# Side-chain chemistry at a minibinder interface with bacterial aldoketomutase

A protein surface that mixes charged and nonpolar groups poses a double problem: a binder must cover the hydrophobic atoms without stranding polar ones away from water. The site considered here, formed by helices and loops of a bacterial aldoketomutase, was of this kind.

Target sequence: MASTVGQYCINVTNLERSEWFYTEIIGLKVQSRTQIPGVNEIVLAADVDGGRLQLAQWLERSDPIDHGTALWKIYMNVDDCQDVHDRAVVAGFTSTMAPERLDRWPVTVAFVLDPDGYSIELLQRHEGAVVVGAQ

The minibinder comprised 65 residues, with two helices joined by a loop.

Starting sequence: SELERTKRQVRRARRALREAKVAYKVYKASKKASPSMVETMKEGVGRLKRELKRLKAKRERLKAQ

Computed backbone of the complex, before any changes:
Amino acid sequence: MASTVGQYCINVTNLERSEWFYTEIIGLKVQSRTQIPGVNEIVLAADVDGGRLQLAQWLERSDPIDHGTALWKIYMNVDDCQDVHDRAVVAGFTSTMAPERLDRWPVTVAFVLDPDGYSIELLQRHEGAVVVGAQ
Amino acid sequence: SELERTKRQVRRARRALREAKVAYKVYKASKKASPSMVETMKEGVGRLKRELKRLKAKRERLKAQ
Repeated sequence: MASTVGQYCINVTNLERSEWFYTEIIGLKVQSRTQIPGVNEIVLAADVDGGRLQLAQWLERSDPIDHGTALWKIYMNVDDCQDVHDRAVVAGFTSTMAPERLDRWPVTVAFVLDPDGYSIELLQRHEGAVVVGAQ
Repeated sequence: SELERTKRQVRRARRALREAKVAYKVYKASKKASPSMVETMKEGVGRLKRELKRLKAKRERLKAQ
């Protein structure tokens, strides 16, 4: 047996706002909610076997997230990159790269910022068909 | 052509703006509305209005060529 990556935890400034983004825009589901002293947390995933993202709001902190240089981006595998991207934009989140079909790989990629400015890569894999929202 | 591409962008932007205005009104009126999410949606509507204006201006320039 080998070790697996379990989950990554990111700090958020407003748990309700971030939960809304990851459930309504990205399509993850809340798997659990936890309160520990000074911190409210939720764990998000698509299903029981998928990757997990944990959100933590430290109740005594109010400063914006300092992204620094450590975390470049968070990947989200999505069924329809154009749809997810457009839902994010309609809901008021910033697009940093509109959906683009890459030439080298059969994928469509877009980038949006989550509520705290974490860069989210939206990745859709194709079997050779071009599915791009350029209309 | 660039003009036809721009016409499509105008239609997409107009649709997105309509949907964003509705989403904003519905969310703002809901029991679960949070101030931060309301502001996020309001700012998003503003950005979409500016983008639509920019695309319409581009479309008119291309028509004049």

All structures and effects on binding were computed by a structure prediction model, and none was measured. Each design was made from, and compared with, the best one so far, termed the template. Throughout, mutated residues belong to the binder and their contact partners to the target.

## The two helical faces

The first design combined K7→R/E19→R in helix 1. Neither original residue had assignable contacts, because the starting binder could not be placed reliably on the target. Predicted affinity turned out about the same. The added positive charge left the placement uncertain, and the starting sequence remained the template.

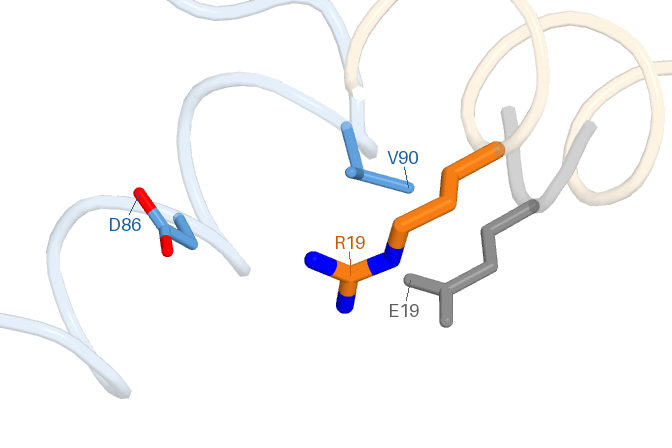
E19→R near target D86 and V90, with the old side chain gray, the new one orange and target residues blue. The close-ups each come from a single predicted structure, whose polar contacts are dashed; the text goes by what most predictions agree on, which may be fewer bonds.

M37→Y put an aromatic ring in helix 2, replacing a methionine whose partners were likewise unknown. Swapped into the template, it impaired predicted binding. No dependable structure was available to explain the loss, and the mutation was dropped.

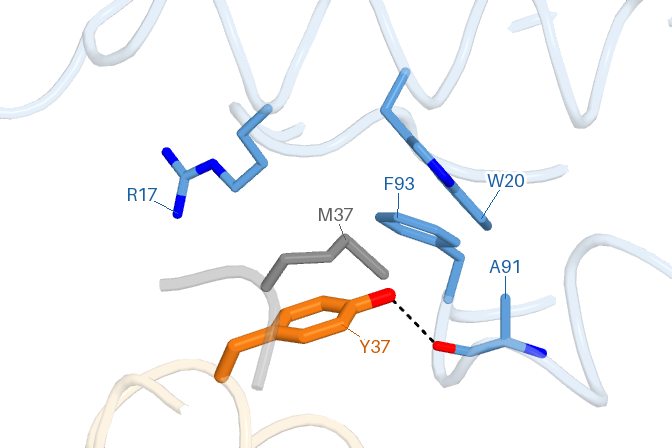
M37→Y beside target R17, W20 and F93.

R12→Y/M37→V changed one residue in each helix of the still unplaced template. In this binder, the pair greatly boosted predicted binding. A defined interface appeared, in which Y12 lay against target D86 and hydrogen-bonded to it, while V37 met target W20. Contacts at two separate points may have fixed the binder's orientation, and both mutations were carried forward.

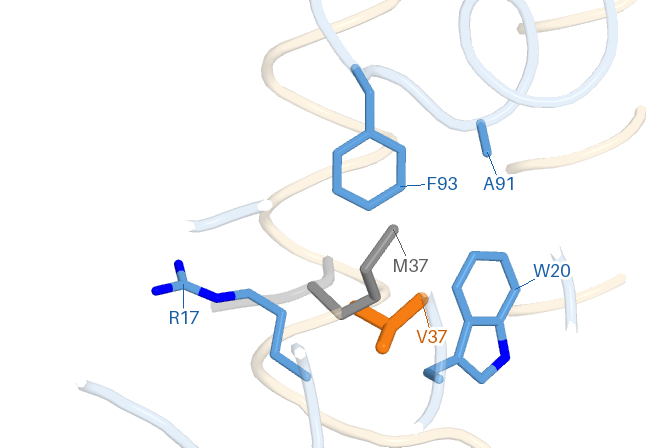
M37→V with target R17, W20, A91 and F93.

E19→W/T40→Y replaced a glutamate resting on target V90 and a threonine covering target G92 and F93. The model indicated that this left affinity lower. W19 stayed on V90, whereas Y40 left G92 and lay against R17, F93 and P115. Binder S36 exchanged its R17 contact for a hydrogen bond to target N14, and binder M41 lost target W20. The added bulk may have displaced helix 2, and the pair was discarded.

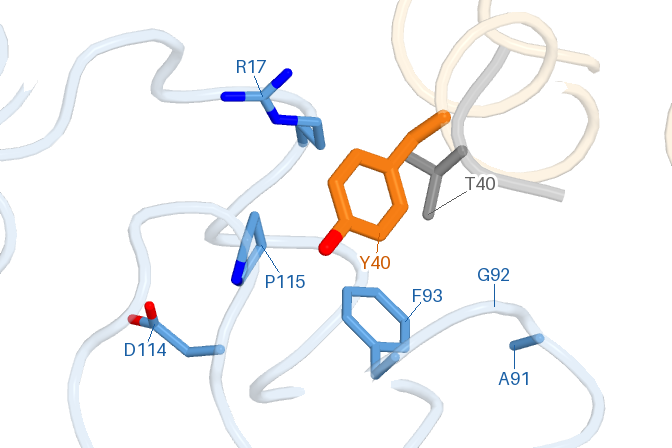
T40→Y among target R17, G92, F93 and P115.

V37→M restored methionine where valine had touched target W20. Computed affinity turned out lower, so valine stayed. Methionine reached R17, W20 and F93, but binder S34 lost target E16, suggesting that wider contact came at the loop's expense. This reversal isolated a benefit of V37 within the earlier pair.

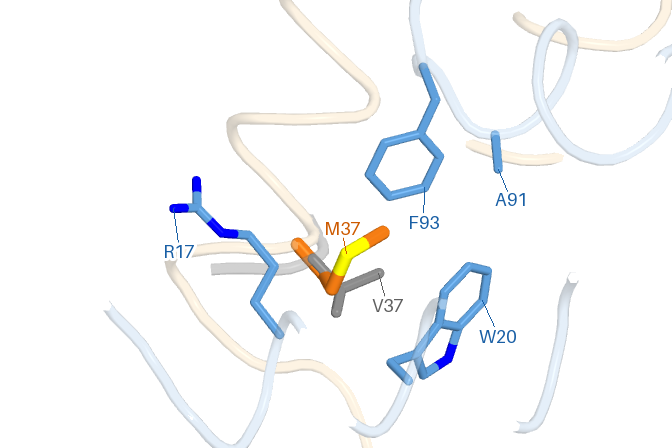
V37→M facing target R17, W20 and F93.

## The connecting loop and its flanking helices

S36→A removed a hydroxyl from a residue lying against target R17 near the start of helix 2. Introduced into the template, the change strengthened modelled binding and was retained. Alanine kept the same contact, so no new interaction explained the gain. Its greater helix propensity or easier desolvation may have contributed.

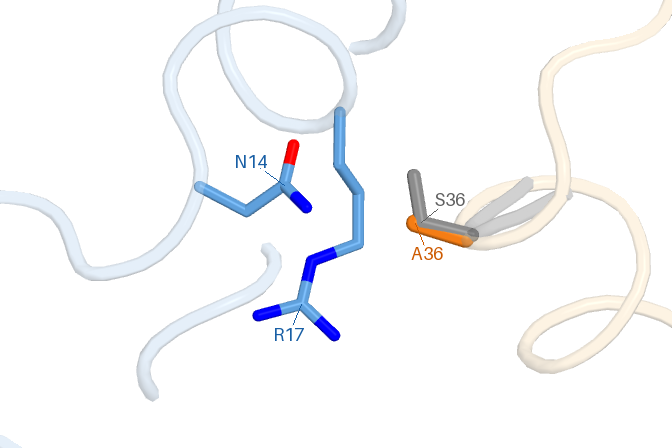
S36→A next to target N14 and R17.

M41→A shortened a helix 2 side chain that spanned target W20 and A91. In this binder, the mutation sharply reduced predicted binding. The complex no longer had a reliable arrangement, which suggested that methionine supplied nonpolar packing beyond the reach of a methyl group. M41 was kept.

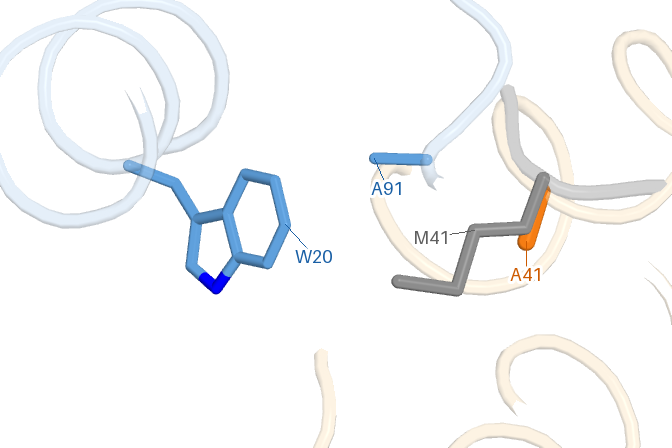
M41→A overlaid on the template's pose, with target W20 and A91.

A20→G/S34→D altered a helix 1 alanine on target V90 and a loop serine against target E16. The calculation suggested that the pair left affinity far lower, and it was set aside. G20 only grazed V90, D34 brought a negative charge close to E16, and binder T40 lost target G92. Charge repulsion, lost packing and a more flexible helix were all plausible causes.

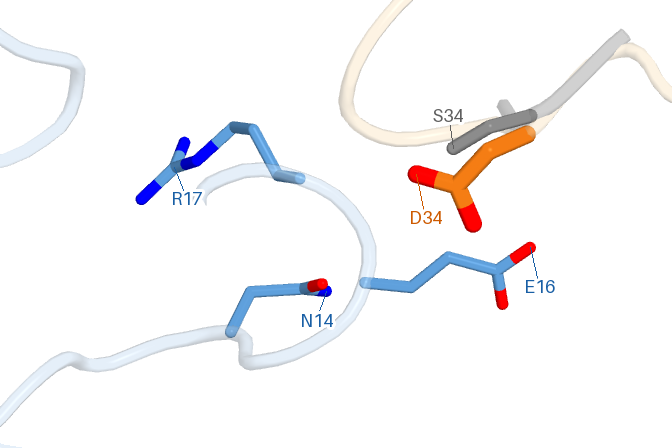
S34→D near target N14, E16 and R17.

Y12→T/L48→Y replaced the tyrosine bonded to target D86 and a helix 2 leucine that just reached target V89. Predicted affinity turned out much lower, and neither mutation was kept. The binder could no longer be placed with confidence. Threonine may have been too short to replace the ring's interactions, although this design did not separate the two changes.

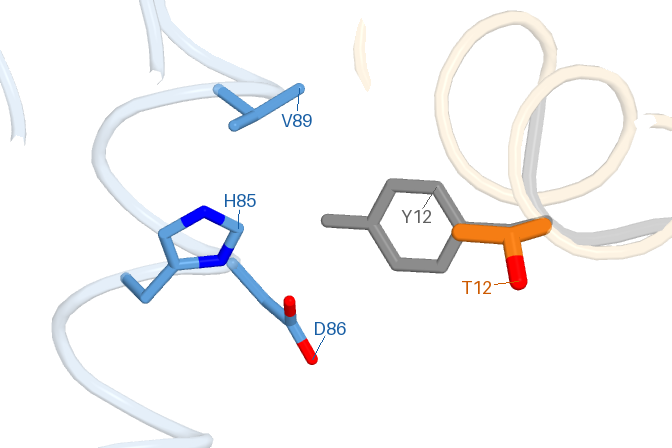
Y12→T superimposed on the template's pose, with target H85, D86 and V89.

S34→P/T40→L changed the loop contact with target E16 and the helix 2 contact with target G92 and F93. Placed in the template, the pair impaired computed binding and was rejected. P34 touched E16 and W20, binder A33 also reached W20, and L40 kept threonine's partners. These contacts did not explain the decline, which might have reflected a stiffer loop or the missing threonine hydroxyl.

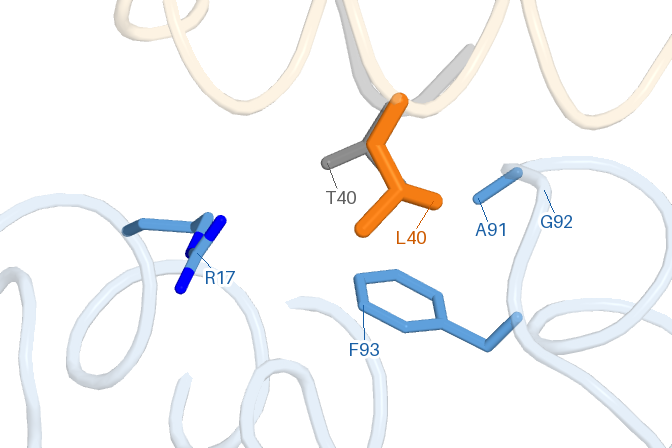
T40→L beside target R17, G92 and F93.

A36→K/R47→K replaced the alanine against target R17 and a helix 2 arginine hydrogen-bonded to the backbone of target G92. In this binder, the lysines greatly reduced predicted binding, and the template stood. No trustworthy placement remained. K36 may have repelled R17, or K47 may have failed to reproduce arginine's hydrogen-bonding geometry.

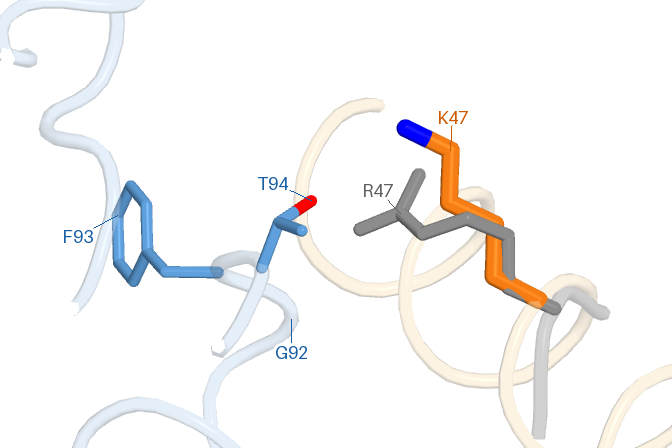
R47→K laid onto the template's pose, with target G92, F93 and T94.

A36→S/T40→S put serines at the positions facing target R17 and the G92–F93 loop, respectively. Modelled affinity appeared to be left far lower, and both were discarded. S36 hydrogen-bonded to N14, while S40 touched R17 in place of the loop. Serine had already ranked below alanine at position 36, but the size of this loss suggested that threonine's methyl group mattered too.

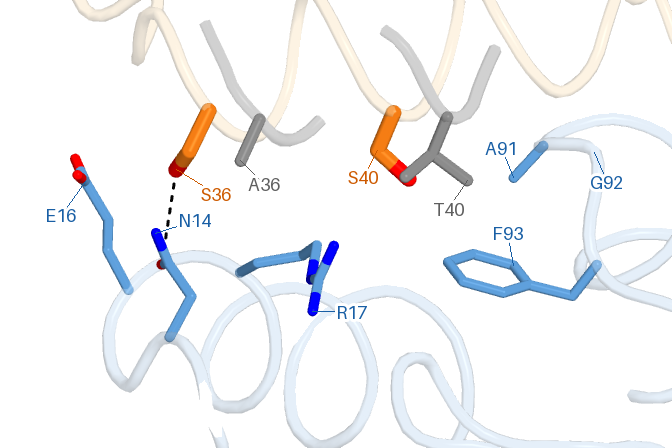
A36→S/T40→S with target N14, R17, G92 and F93.

## Packing around target V89, V90 and W20

A16→G/A23→L changed two helix 1 alanines, the first lightly touching target V89 and V90 and the second just reaching V90. Predicted affinity turned out lower, so the template was unchanged. L23 settled against V90 and A91, while G16 retained only a marginal V90 contact. Glycine may have destabilized the helix, or leucine may have fitted awkwardly.

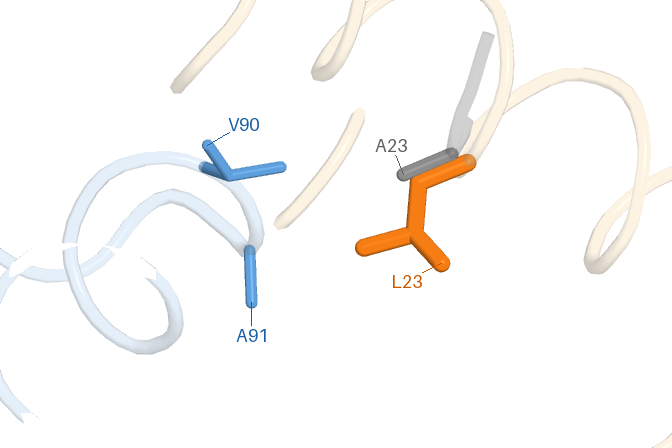
A23→L alongside target V90 and A91.

A16→L/S34→I enlarged the alanine near target V89 and V90 and the loop serine on target E16. Swapped into the template, the pair boosted predicted binding and was carried forward. L16 lay against D86 and V89, and I34 covered E16 and W20. Elsewhere in the binder, Y12 gained a hydrogen bond to target Q82, R15 formed a salt bridge with target D86, and L48 closed onto target V89. Filling space in both regions probably seated the binder more snugly, though neither mutation could be credited alone.

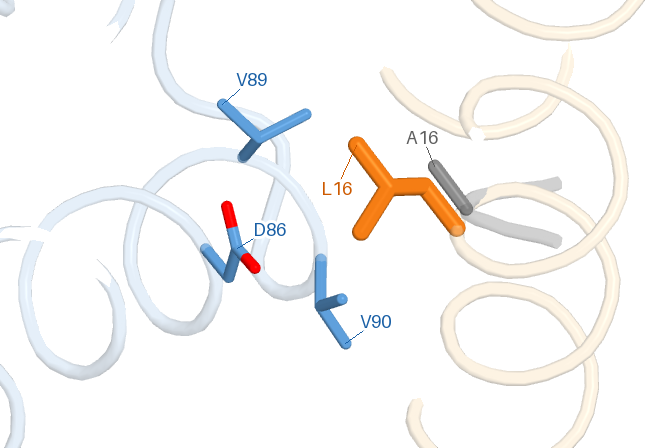
A16→L facing target D86, V89 and V90.

I34→L moved the branch point of the loop side chain touching target E16 and W20. In this binder, it did not appreciably alter computed binding. Leucine kept both contacts, suggesting that either shape could cover this surface. Isoleucine remained in the template.

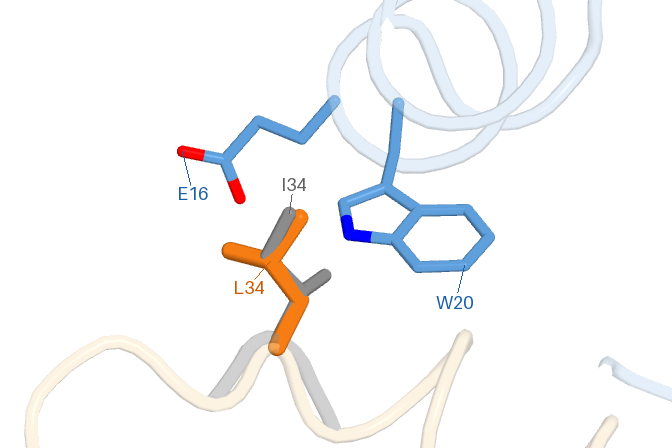
I34→L against target E16 and W20.

A20→L/L48→Y enlarged the residues resting on target V90 and V89, respectively. The prediction left affinity about where it had been, and the pair was not adopted. L20 touched V90 and G92, while Y48 kept V89 and hydrogen-bonded to the backbone of F93 and S95. Binder R47 also bonded to target T94. The new bonds may only have repaid the cost of displacing water. Tolerance of Y48 here pointed to Y12→T as the likelier cause of the loss with Y12→T/L48→Y, although the templates differed.

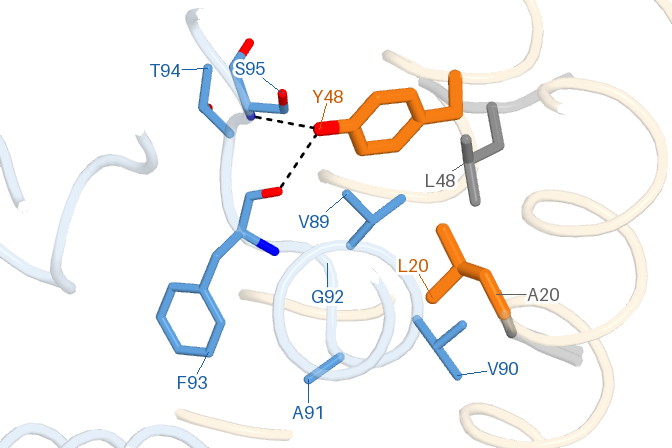
A20→L/L48→Y along target residues V89 to S95.

## Helix 2 against target R17 and the G92 loop

A36→E/V37→F replaced the alanine on target R17 and the valine now touching both R17 and W20. Computed affinity turned out lower, and both mutations were dropped. E36 formed a salt bridge with R17 and a hydrogen bond to N14, F37 kept valine's partners, and binder R47 engaged target T94. However, binder Y27 and I34 lost target W20, and binder L16 lost target V89. The larger residues apparently disturbed packing worth more than the added polar bonds.

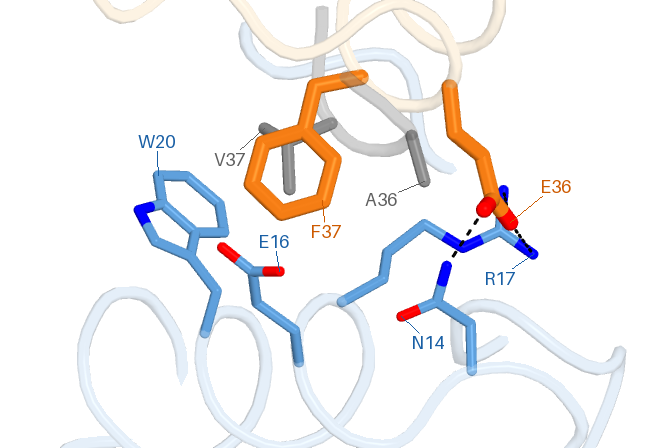
A36→E/V37→F among target N14, E16, R17 and W20.

V37→L lengthened the same side chain on target R17 and W20. Introduced into the template, it made little difference to modelled binding, so valine was retained. Leucine additionally reached F93, but binder Y27 lost target W20, and the two effects may have cancelled.

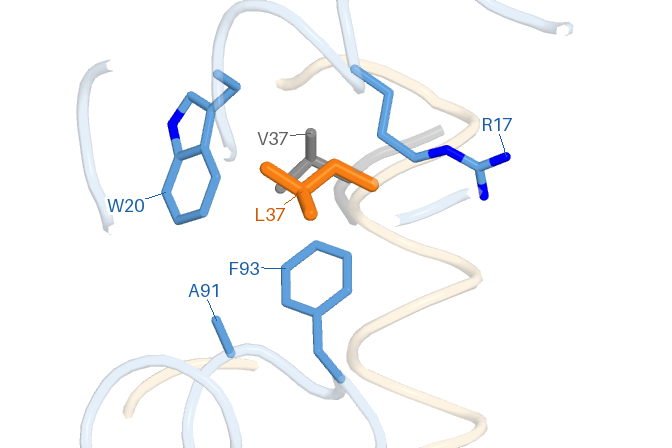
V37→L near target R17, W20 and F93.

G44→A added a methyl group where helix 2 skimmed target G92. In this binder, it severely reduced predicted binding and was rejected. A44 made only glancing contacts with V89 through G92. Binder L16 gained target V90, but binder Y12 lost its bond to target Q82 and binder L48 left target V89. Glycine probably allowed a close approach that even alanine obstructed.

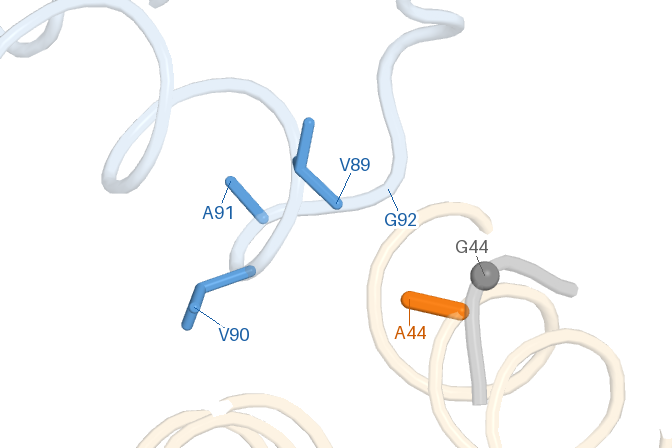
G44→A opposite target V89, V90, A91 and G92.

## The interface as a whole

The best design carried R12→Y/A16→L/S34→I/S36→A/M37→V. It had a confidently modelled interface and was predicted to bind far better than the start.

Final sequence: SELERTKRQVRYARRLLREAKVAYKVYKASKKAIPAVVETMKEGVGRLKRELKRLKAKRERLKAQ

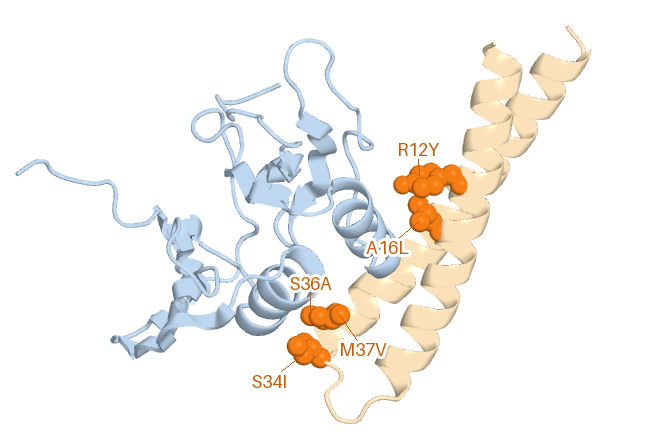
The final complex, with the target pale blue, the binder pale orange and side chains differing from the start as orange spheres.

On helix 1, the predictions favored tyrosine at position 12, hydrogen-bonded to target Q82, H85 and D86, beside the salt bridge from binder R15. Binder L16 and L48 covered target V89, while binder E19 and A20 covered V90. Around target W20, the preference was for nonpolar side chains: isoleucine or leucine at 34, valine or leucine at 37 and methionine at 41, accompanied by binder Y27. Helix 2 fared best with alanine at 36, glycine at 44, threonine at 40 linking target R17 to the G92–F93 loop, and arginine at 47 bonded to the G92 backbone.

The predictions disfavored shortening M41, enlarging G44, and placing methionine or tyrosine at 37. Paired mutations argued less directly against an acid near target E16, charge at 36, glycine at 16 or 20, and replacement of binder Y12, T40 or R47. Overall, they favored side chains that filled available space while preserving their neighbors' packing, since additional contacts alone often brought no gain.